# Supplementary Note: Sequence Variants of a Nanobody against a Nudix Hydrolase Domain-Containing Protein

The target is a bacterial Nudix hydrolase domain-containing protein, and the binder is a nanobody. Both chains are numbered sequentially from their first residue, so nanobody positions do not follow an antibody numbering scheme.

Target sequence: MPPRPVVTAFLMHEGKILLLQRSQQVRTFPGRWAGVSGSIPPGVDPLAQAYQEIWEETGIPAEGLALCGQGQPFLVRDEEGREWLVHPFAFCVRERGAVRLDWEHTQMRWVEPEAMRTLPTLPGLWEAWERARPQTTKSAFP

Starting nanobody sequence: QVQLVESGGGLVQAEGSLRLSCLVSGDVSMNSRLGWYRQAPGKQREFVARIMGEDYTRYADSVRGRFTISKDNSKKTLYLQMGSLQPEDTAVYYCRLKSDGDYWGQGTQVTVSS

Modelled complex:
């Protein structure tokens, strides 16, 4: 089967990134941490899908984001042998408060990126960050 | 096995109304992110509306005020009530469920004639 294309987007603000925790009730990867992610429908540009997933999950419109990094896509194999083609992105966010409270059923945290090395994350999350992170520490929004 | 089956599409005159349904089968929660997308000929699939949890809704600007997303958890059915339809709303409409997986229906055609 061909790899399933997905986006993984890291929202950045003042040196921290937004991670979202999957419900303990899900069948796959319960309780694992991830960036904003979602499948890419056929024919849809990966960057356009990243903006859409961010808006659907957090409520942040494109005007509140600046693309700060984009990595080469890479393959990740999950525990059930499924292959994912991950398109990694990093976006700088104008304000942390732009994330809406309608995430009450999913935990979220702003963390130093290095926390991903000790948190239980989805497979490939650290690699996605290394590929997408910007080369500078300055925010695109002073 | 999770399946999403859309119905309720058809041909309608401009300014008309339709209600789309999406029947969700399989072992998934209706409190997941459920939504509608659409794809017009020659265009990319675009977001229409989503509902998450009990009633946290978002709409594309082009449909705000005209379309209403809702669900019935006991019937495992997602709805899209479409009013004031215009020819620009002509598209295949897809149901999406995002939970521990990311599932899409096969679509239902909506055609709005002038």
């Amino acid at each position: 089967m061909p790899p399933r294309p997905v986006v993984t987007a890291f929202l950045m603000h003042e040196g921290k990134i937004l991670l979202l925790q999957r419900s303990q009730q899900v069948r796959t990867f319960p309780g694992r941490w991830a960036g904003v992610s979602g499948s890419i429908p056929p024919g849809v540009d990966p960057l356009a899908q990243a903006y859409q997933e961010i808006w659907e999950e957090t409520g942040i419109p494109a005007e509140g984001l600046a693309l700060c990094g984009q990595g080469q896509p890479f393959l990740v194999r999950d525990e059930e042998g499924r292959e994912w083609l991950v398109h990694p992105f990093a976006f700088c966010v104008r304000e942390r408060g732009a994330v809406r409270l309608d995430w009450e059923h999913t935990q979220m945290r702003w963390v130093e990126p290095e926390a991903m090395r000790t948190l239980p994350t989805l497979p490939g999350l650290w690699e996605a960050w290394e590929r997408a992170r910007p080369q500078t520490t300055k925010s695109a929004f002073p | 096995q999770v399946q999403l089956v859309e119905s309720g599409g058809g041909l309608v005159q401009a300014e008309g109304s339709l209600r789309l349904s999406c029947l969700v089968s399989g072992d998934v929660s209706m409190n997941s992110r459920l939504g509608w997308y659409r794809q017009a000929p020659g265009k990319q699939r675009e977001f229409v509306a989503r509902i998450m949890g009990e009633d946290y809704t978002r709409y594309a600007d082009s449909v705000r005020g005209r379309f209403t997303i809702s669900k019935d958890n006991s019937k495992k059915t997602l709805y899209l009530q479409m009013g004031s339809l215009q020819p620009e709303d002509t598209a295949v409409y897809y149901c999406r469920l995002k939970s521990d997986g990311d599932y899409w229906g096969q679509g239902t055609q909506v055609t709005v004639s002038s």

Every structure and every outcome described here is computed from predicted complexes and judged at the modelled interface; none of it has been measured.

## 1. Y56D/G101L

The first variant joins two substitutions, Y56D in CDR2 and G101L in CDR3. Benchmarked against the starting design, it is predicted to rank higher for binding, and both changes are carried forward in the new lead.

In the starting design, the binder's Y56 lies against target D102 and E104 and hydrogen-bonds to E104. The replacement, D56, instead forms a salt bridge with target R100. At position 101, glycine has no side chain and makes no steady contact, whereas L101 rests against target R82 and W84. Binder D100 also gains contact with target T28, while binder R58 loses its salt bridge with target D102. A plausible reading is that an acid suits the positive charge of R100 and that leucine adds apolar contact beside W84. The two changes were made together, so their shares cannot be separated.

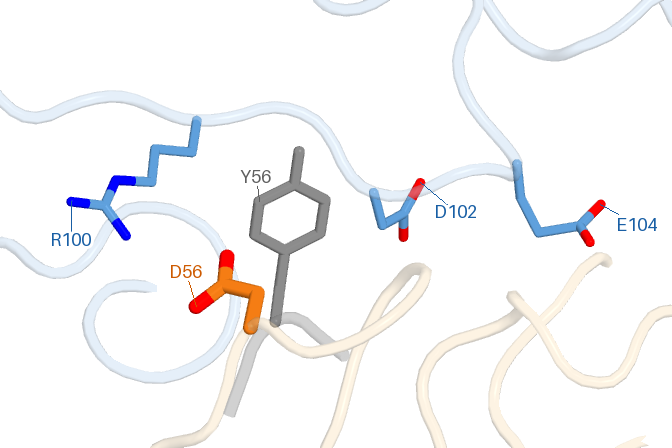
Close-up of Y56D, with the old side chain in gray, the new one in orange and target residues R100, D102 and E104 in blue. Only one of the repeated predictions is pictured each time, with dashes for its possible hydrogen bonds; the text follows the consensus of the predictions, so the two can differ.

## 2. S29N/S99A

This variant carries S29N in CDR1 and S99A in CDR3. With both in place, binding to the target is predicted to be stronger than for the current lead, and the pair is kept.

Before the change, S29 and S99 each make only marginal contact with target E104. N29 now lies against target W103, a more substantial contact. A99 remains peripheral, near target R22 and E104. Elsewhere, binder W104 gains a hydrogen bond to target S39. The larger asparagine side chain probably helps by covering part of W103, but with S99A present as well, the improvement cannot be assigned to S29N alone.

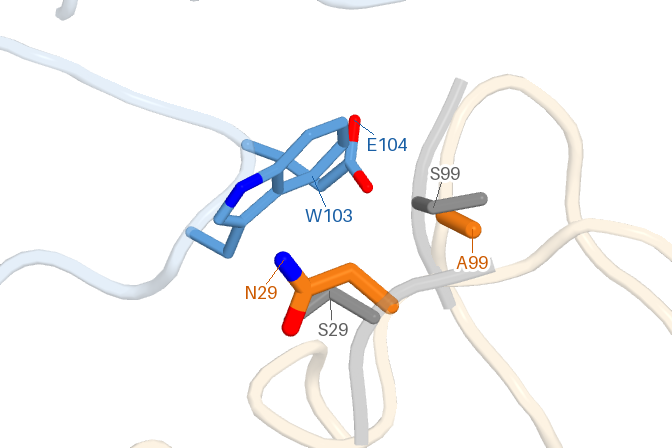
Close-up of S29N and S99A, with target residues W103 and E104 drawn.

## 3. D55S

D55S is a single substitution in CDR2. Taken on its own, it appears to be binding-neutral in the predictions, and the current lead stays as it was.

D55 sits at the edge of the interface, with only slight contact to target R100. S55 makes no steady contact at all. Although aspartate and arginine carry opposite charges, no salt bridge is modelled between them here. The likely reason for the flat result is that the original side chain contributes little that could be lost.

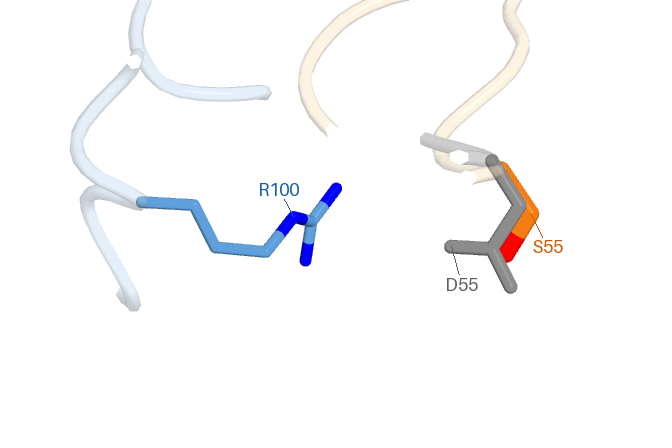
Close-up of D55S, with target residue R100 drawn.

## 4. D27N/K98T

Here D27N in CDR1 is combined with K98T in CDR3. Scored against the current lead, the variant is predicted to be strongly detrimental, and neither substitution is retained.

In the lead, the K98 side chain hydrogen-bonds to the backbone of target S37. T98 loses that bond and has only slight contact with target D102 and E104. D27 lies close to target R27 without a firm interaction, and N27 has no steady contact. Two further hydrogen bonds disappear: binder R58 to the backbone of target W55, and binder W104 to target S39. Binder D102 no longer sits close to the like-charged target E53, which might have been expected to help. Threonine is shorter than lysine and uncharged, which may explain the lost reach to S37, but the double change leaves the contribution of D27N open.

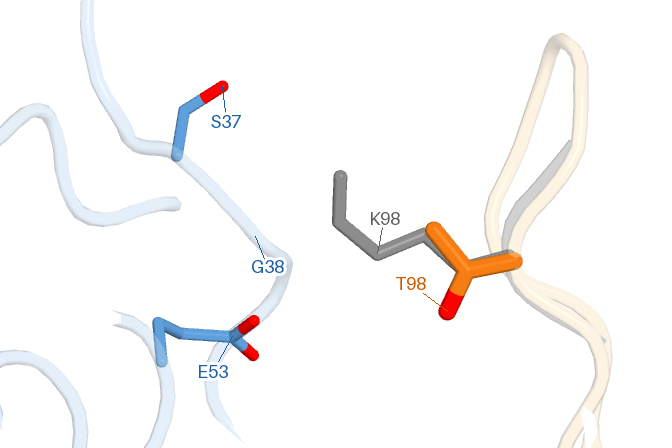
Close-up of K98T, with target residues S37, G38 and E53 drawn.

## 5. D102L

D102L replaces an acid in CDR3 with an apolar side chain. Next to the current lead, this variant is predicted to bind the target much worse, and D102 is restored.

Binder D102 is closely engaged with target S39. It touches that residue and hydrogen-bonds to both its side chain and its backbone, despite the nearby negative charge of target E53. The model does not place L102 reliably, so its new contacts cannot be described. The inference is that leucine, whose side chain cannot hydrogen-bond, fails to replace what aspartate provides at S39. Removing the like charge near E53 evidently does not compensate.

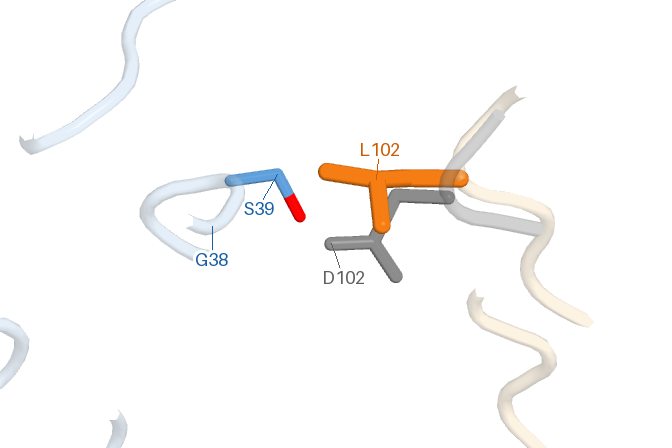
Close-up of D102L, with target residues G38 and S39 drawn.

## 6. D55W/R58V

Two CDR2 substitutions are tested together, D55W and R58V. The variant is predicted to rank below the current lead for binding, and the lead is unchanged.

Binder R58 lies against target W55 and hydrogen-bonds to its backbone. V58 keeps the contact with that tryptophan but loses the hydrogen bond, as expected for a side chain with no polar group. The new tryptophan at binder position 55 finds no steady partner, despite its size. The lost hydrogen bond is a reasonable explanation, though an unfavorable effect of the bulky, exposed D55W cannot be excluded. The neutral D55S result shows that the original aspartate is dispensable, not that any replacement is tolerated.

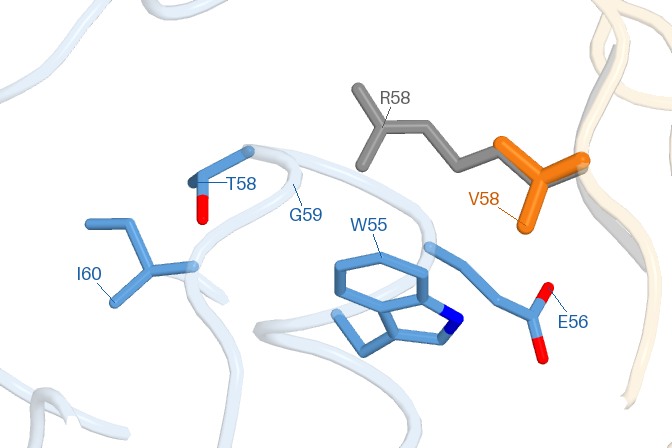
Close-up of R58V, with target residues W55, E56, T58, G59 and I60 drawn.

## 7. M52S

M52S shortens a side chain in CDR2. Taken on its own, it appears to disfavor binding in the predictions, so M52 remains in the lead.

M52 lies across target R100 and D102. S52 retains only a slight contact with D102. Two interactions appear elsewhere: binder Q44 hydrogen-bonds to the backbone of target D45, and binder K98 forms a salt bridge with target E57. The variant still ranks lower, which suggests that the contact surface of the longer methionine is worth more here than these additions.

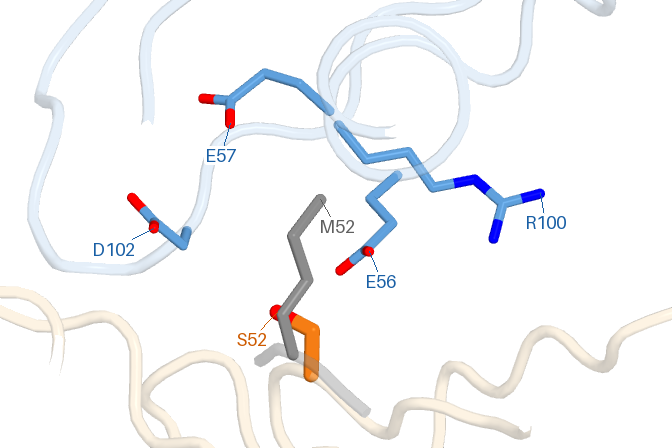
Close-up of M52S, with target residues E56, E57, R100 and D102 drawn.

## 8. M52Y/R96D

This variant combines M52Y in CDR2 with R96D in CDR3. Its computed effect on complex formation with the target is a large loss, and the current lead is kept.

Y52 still contacts target R100 and now also E56, but no longer D102. The change at position 96 is more drastic. R96 forms salt bridges with target E53 and E56, while D96 has no steady contact. New salt bridges link binder R50 to target E56 and binder K98 to target E53, and binder R58 comes to rest against target R100. Against these, binder Y37 loses its hydrogen bond to target E56, and binder Q44 and R45 lose their contacts with target V44 and P41. Charge reversal beside two glutamates is the likeliest problem, although the pairing does not isolate it from M52Y.

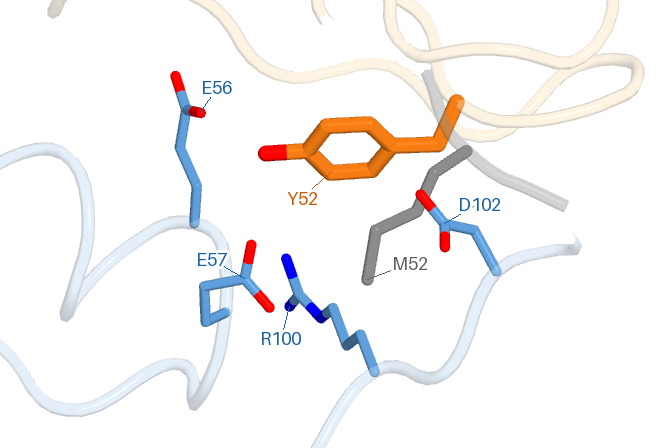
Close-up of M52Y, with target residues E56, E57, R100 and D102 drawn.

## 9. D27A/D102E

D27A in CDR1 is joined here by D102E in CDR3. With both in place, predicted binding to the target is weaker than for the current lead, and neither is adopted.

E102 preserves the acid and both hydrogen bonds to target S39, and it adds contact with G38. It also remains close to the like-charged E53. A27 loses the slight contact that D27 has with target R27, and binder W104 loses its hydrogen bond to target S39. The extra length of glutamate may disturb the neighboring W104 contact, but D27A could equally contribute.

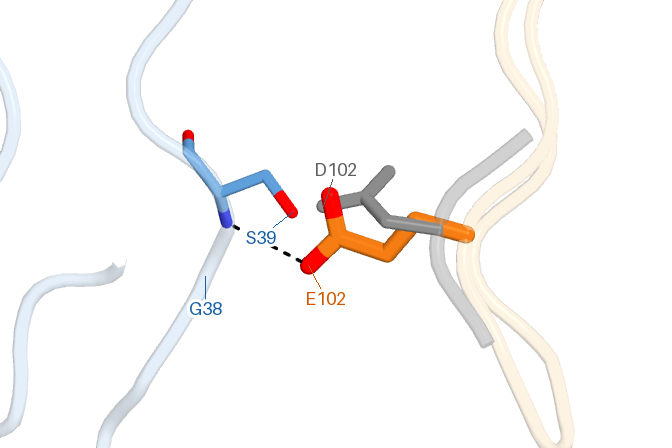
Close-up of D102E, with target residues G38 and S39 drawn.

## 10. D102L/Y103W

Two adjacent CDR3 residues change in this variant, D102L and Y103W. Scored against the current lead, it is predicted to be heavily detrimental, and the lead stands.

L102 has a defined position this time, resting against target S39, but it makes neither of the hydrogen bonds that D102 makes there. Y103 is peripheral, near target R27, and its tryptophan replacement has no steady contact. Binder S32 gains a hydrogen bond to target W103. Binder D100 exchanges its salt bridge with target R27 for one with R22, while hydrogen-bonding to the backbone of R27. As with D102L alone, the missing polar interactions at S39 offer the simplest explanation; any effect of Y103W remains unresolved.

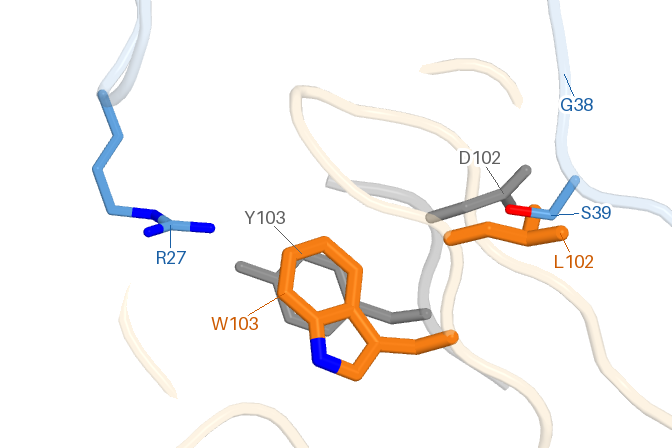
Close-up of D102L and Y103W, with target residues R27, G38 and S39 drawn.

## 11. K98R

K98R is a conservative CDR3 substitution that keeps the positive charge. Next to the current lead, the variant is predicted to bind the target less well, and K98 is retained.

R98 preserves the hydrogen bond to the backbone of target S37 and adds one to that residue's side chain. Binder S32 also gains contact with target E104. On contacts alone, this looks like an improvement, so the modelled interactions do not explain the lower ranking. Arginine is bulkier than lysine and may fit less comfortably, but that is only a possibility.

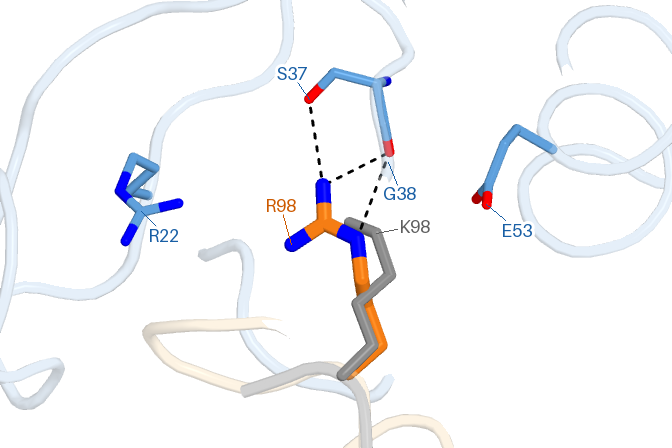
Close-up of K98R, with target residues R22, S37, G38 and E53 drawn.

## 12. M52S/D56N

M52S returns here alongside D56N, also in CDR2. The variant is predicted to rank below the current lead for binding, and both original residues are kept.

S52 now hydrogen-bonds to target D102 but gives up methionine's contact with target R100. D56 rests against R100 in the lead, whereas N56 only grazes target D102. Asparagine lacks the negative charge that complements R100, a probable disadvantage. Since M52S alone also ranks lower, this result does not establish a separate cost for D56N.

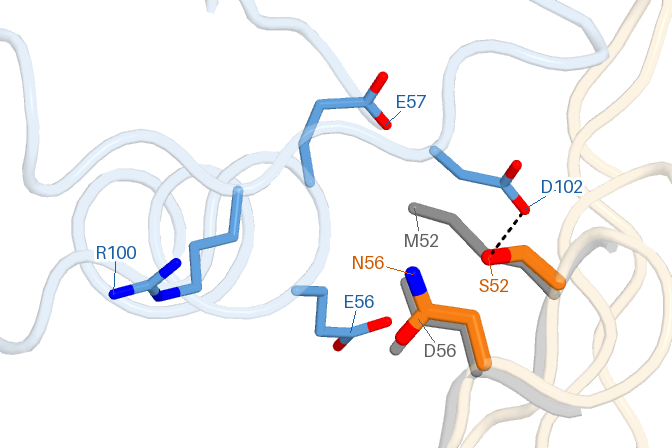
Close-up of M52S and D56N, with target residues E56, E57, R100 and D102 drawn.

## 13. R96K/Y103V

This CDR3 variant carries R96K and Y103V. With both in place, binding to the target is predicted to be weaker than for the current lead, which remains in force.

K96 keeps the positive charge but loses the salt bridges with target E53 and E56, retaining only a light contact with E53. V103 loses the marginal contact of Y103 with target R27. Binder K98 gains a salt bridge with target E53, binder R58 gains contact with G59, and the salt bridge of binder D100 moves from target R27 to R22. Binder Q44 and R45 again lose their contacts with V44 and P41. Lysine apparently cannot stand in for the larger, multiply bonding arginine at position 96, though Y103V may share responsibility.

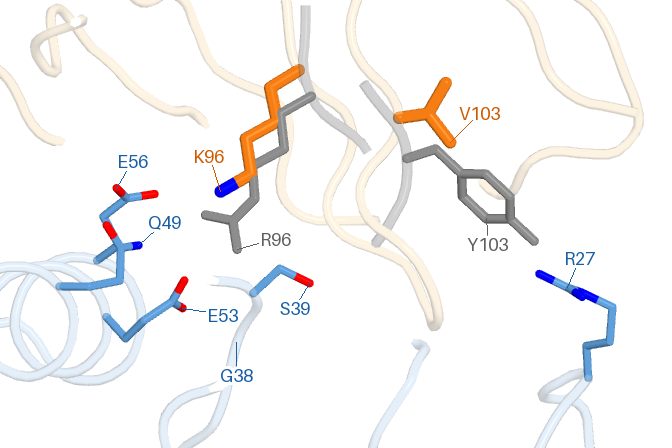
Close-up of R96K and Y103V, with target residues R27, G38, S39, Q49, E53 and E56 drawn.

## 14. R50Y/R58Y

Two CDR2 arginines become tyrosines, R50Y and R58Y. Taken together, they appear to be binding-neutral in the predictions, and the current lead is not replaced.

Y50 keeps the contact with target E56 and the hydrogen bond to its backbone, and adds a hydrogen bond to target R100. Y58 still lies against target W55 and now reaches R100, but loses the hydrogen bond to the W55 backbone. Binder Q44 gains a hydrogen bond to the backbone of target D45, and binder K98 gains salt bridges with E53 and E57, while binder R33 loses its salt bridge with E53. Gains and losses probably offset each other, and the separate effects of the two tyrosines remain unknown.

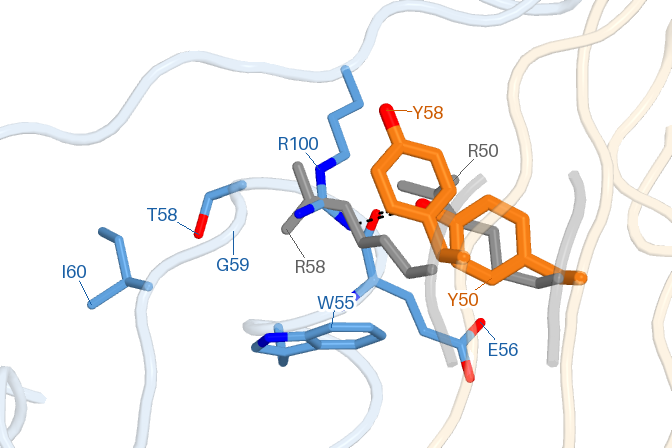
Close-up of R58Y and R50Y, with target residues W55, E56, T58, G59, I60 and R100 drawn.

## 15. R50H

R50H is a single substitution in CDR2. Next to the current lead, the variant is predicted to bind the target better, and H50 is carried forward.

R50 lies against target E56 and hydrogen-bonds to its backbone. H50 keeps the contact with E56 and forms hydrogen bonds to both E56 and R100. Salt bridges also appear between binder D27 and target R27, and between binder K98 and target E53. Histidine is smaller than arginine and usually carries less positive charge, which may suit a site beside R100. Y50 also bonds to R100 without a comparable gain, but it was tested only with R58Y, so the comparison is not clean.

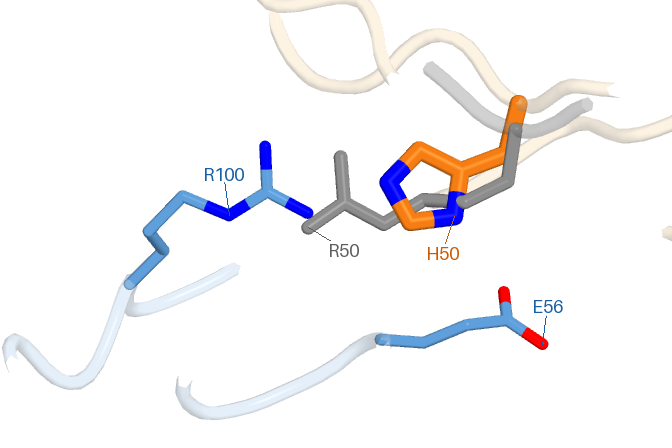
Close-up of R50H, with target residues E56 and R100 drawn.

## Overall best design

The R50H variant is the overall best. It combines Y56D, G101L, S29N, S99A and R50H, and is predicted to rank far above the starting design.

Final nanobody sequence: QVQLVESGGGLVQAEGSLRLSCLVSGDVNMNSRLGWYRQAPGKQREFVAHIMGEDDTRYADSVRGRFTISKDNSKKTLYLQMGSLQPEDTAVYYCRLKADLDYWGQGTQVTVSS

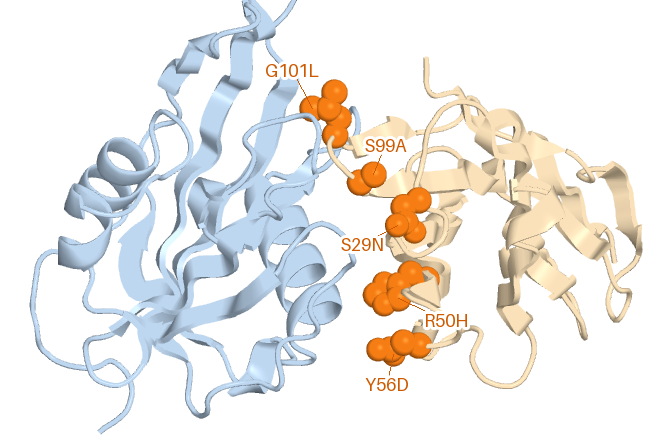
The whole final complex, with the target in pale blue, the binder in pale orange and the side chains that differ from the start as orange spheres.

## What this target wants from a binder

The predictions favor a binder that matches the target's charges residue by residue. Around target E53, E56 and E57, that means basic side chains: R33 and R96 form salt bridges there. Both replacements at position 96 rank lower, including the one that keeps the charge, but each came with a second change. K98 is best left as lysine, since arginine alone ranks lower for reasons the contacts do not reveal.

Near target R100, the predictions favor an acid at position 56 and histidine at position 50, with the caveat that Y56D was tested only in combination. M52 should keep its length and apolar character: serine alone is unfavorable, and tyrosine did not help in the pair that included it.

Target S39 calls for a compact hydrogen-bonding acid, D102. Leucine is strongly disfavored there, and glutamate ranked lower alongside D27A. Leucine at 101, beside target W84, and asparagine at 29, against target W103, belong to favorable pairs, so their individual value is likely but unproven.

Position 55 tolerates serine and offers little to build on. At position 58, contact with target W55 seems useful, but no variant isolates what the side chain must be. The main things to avoid are acids facing the glutamates, apolar residues facing S39, and the assumption that an added contact guarantees a better prediction.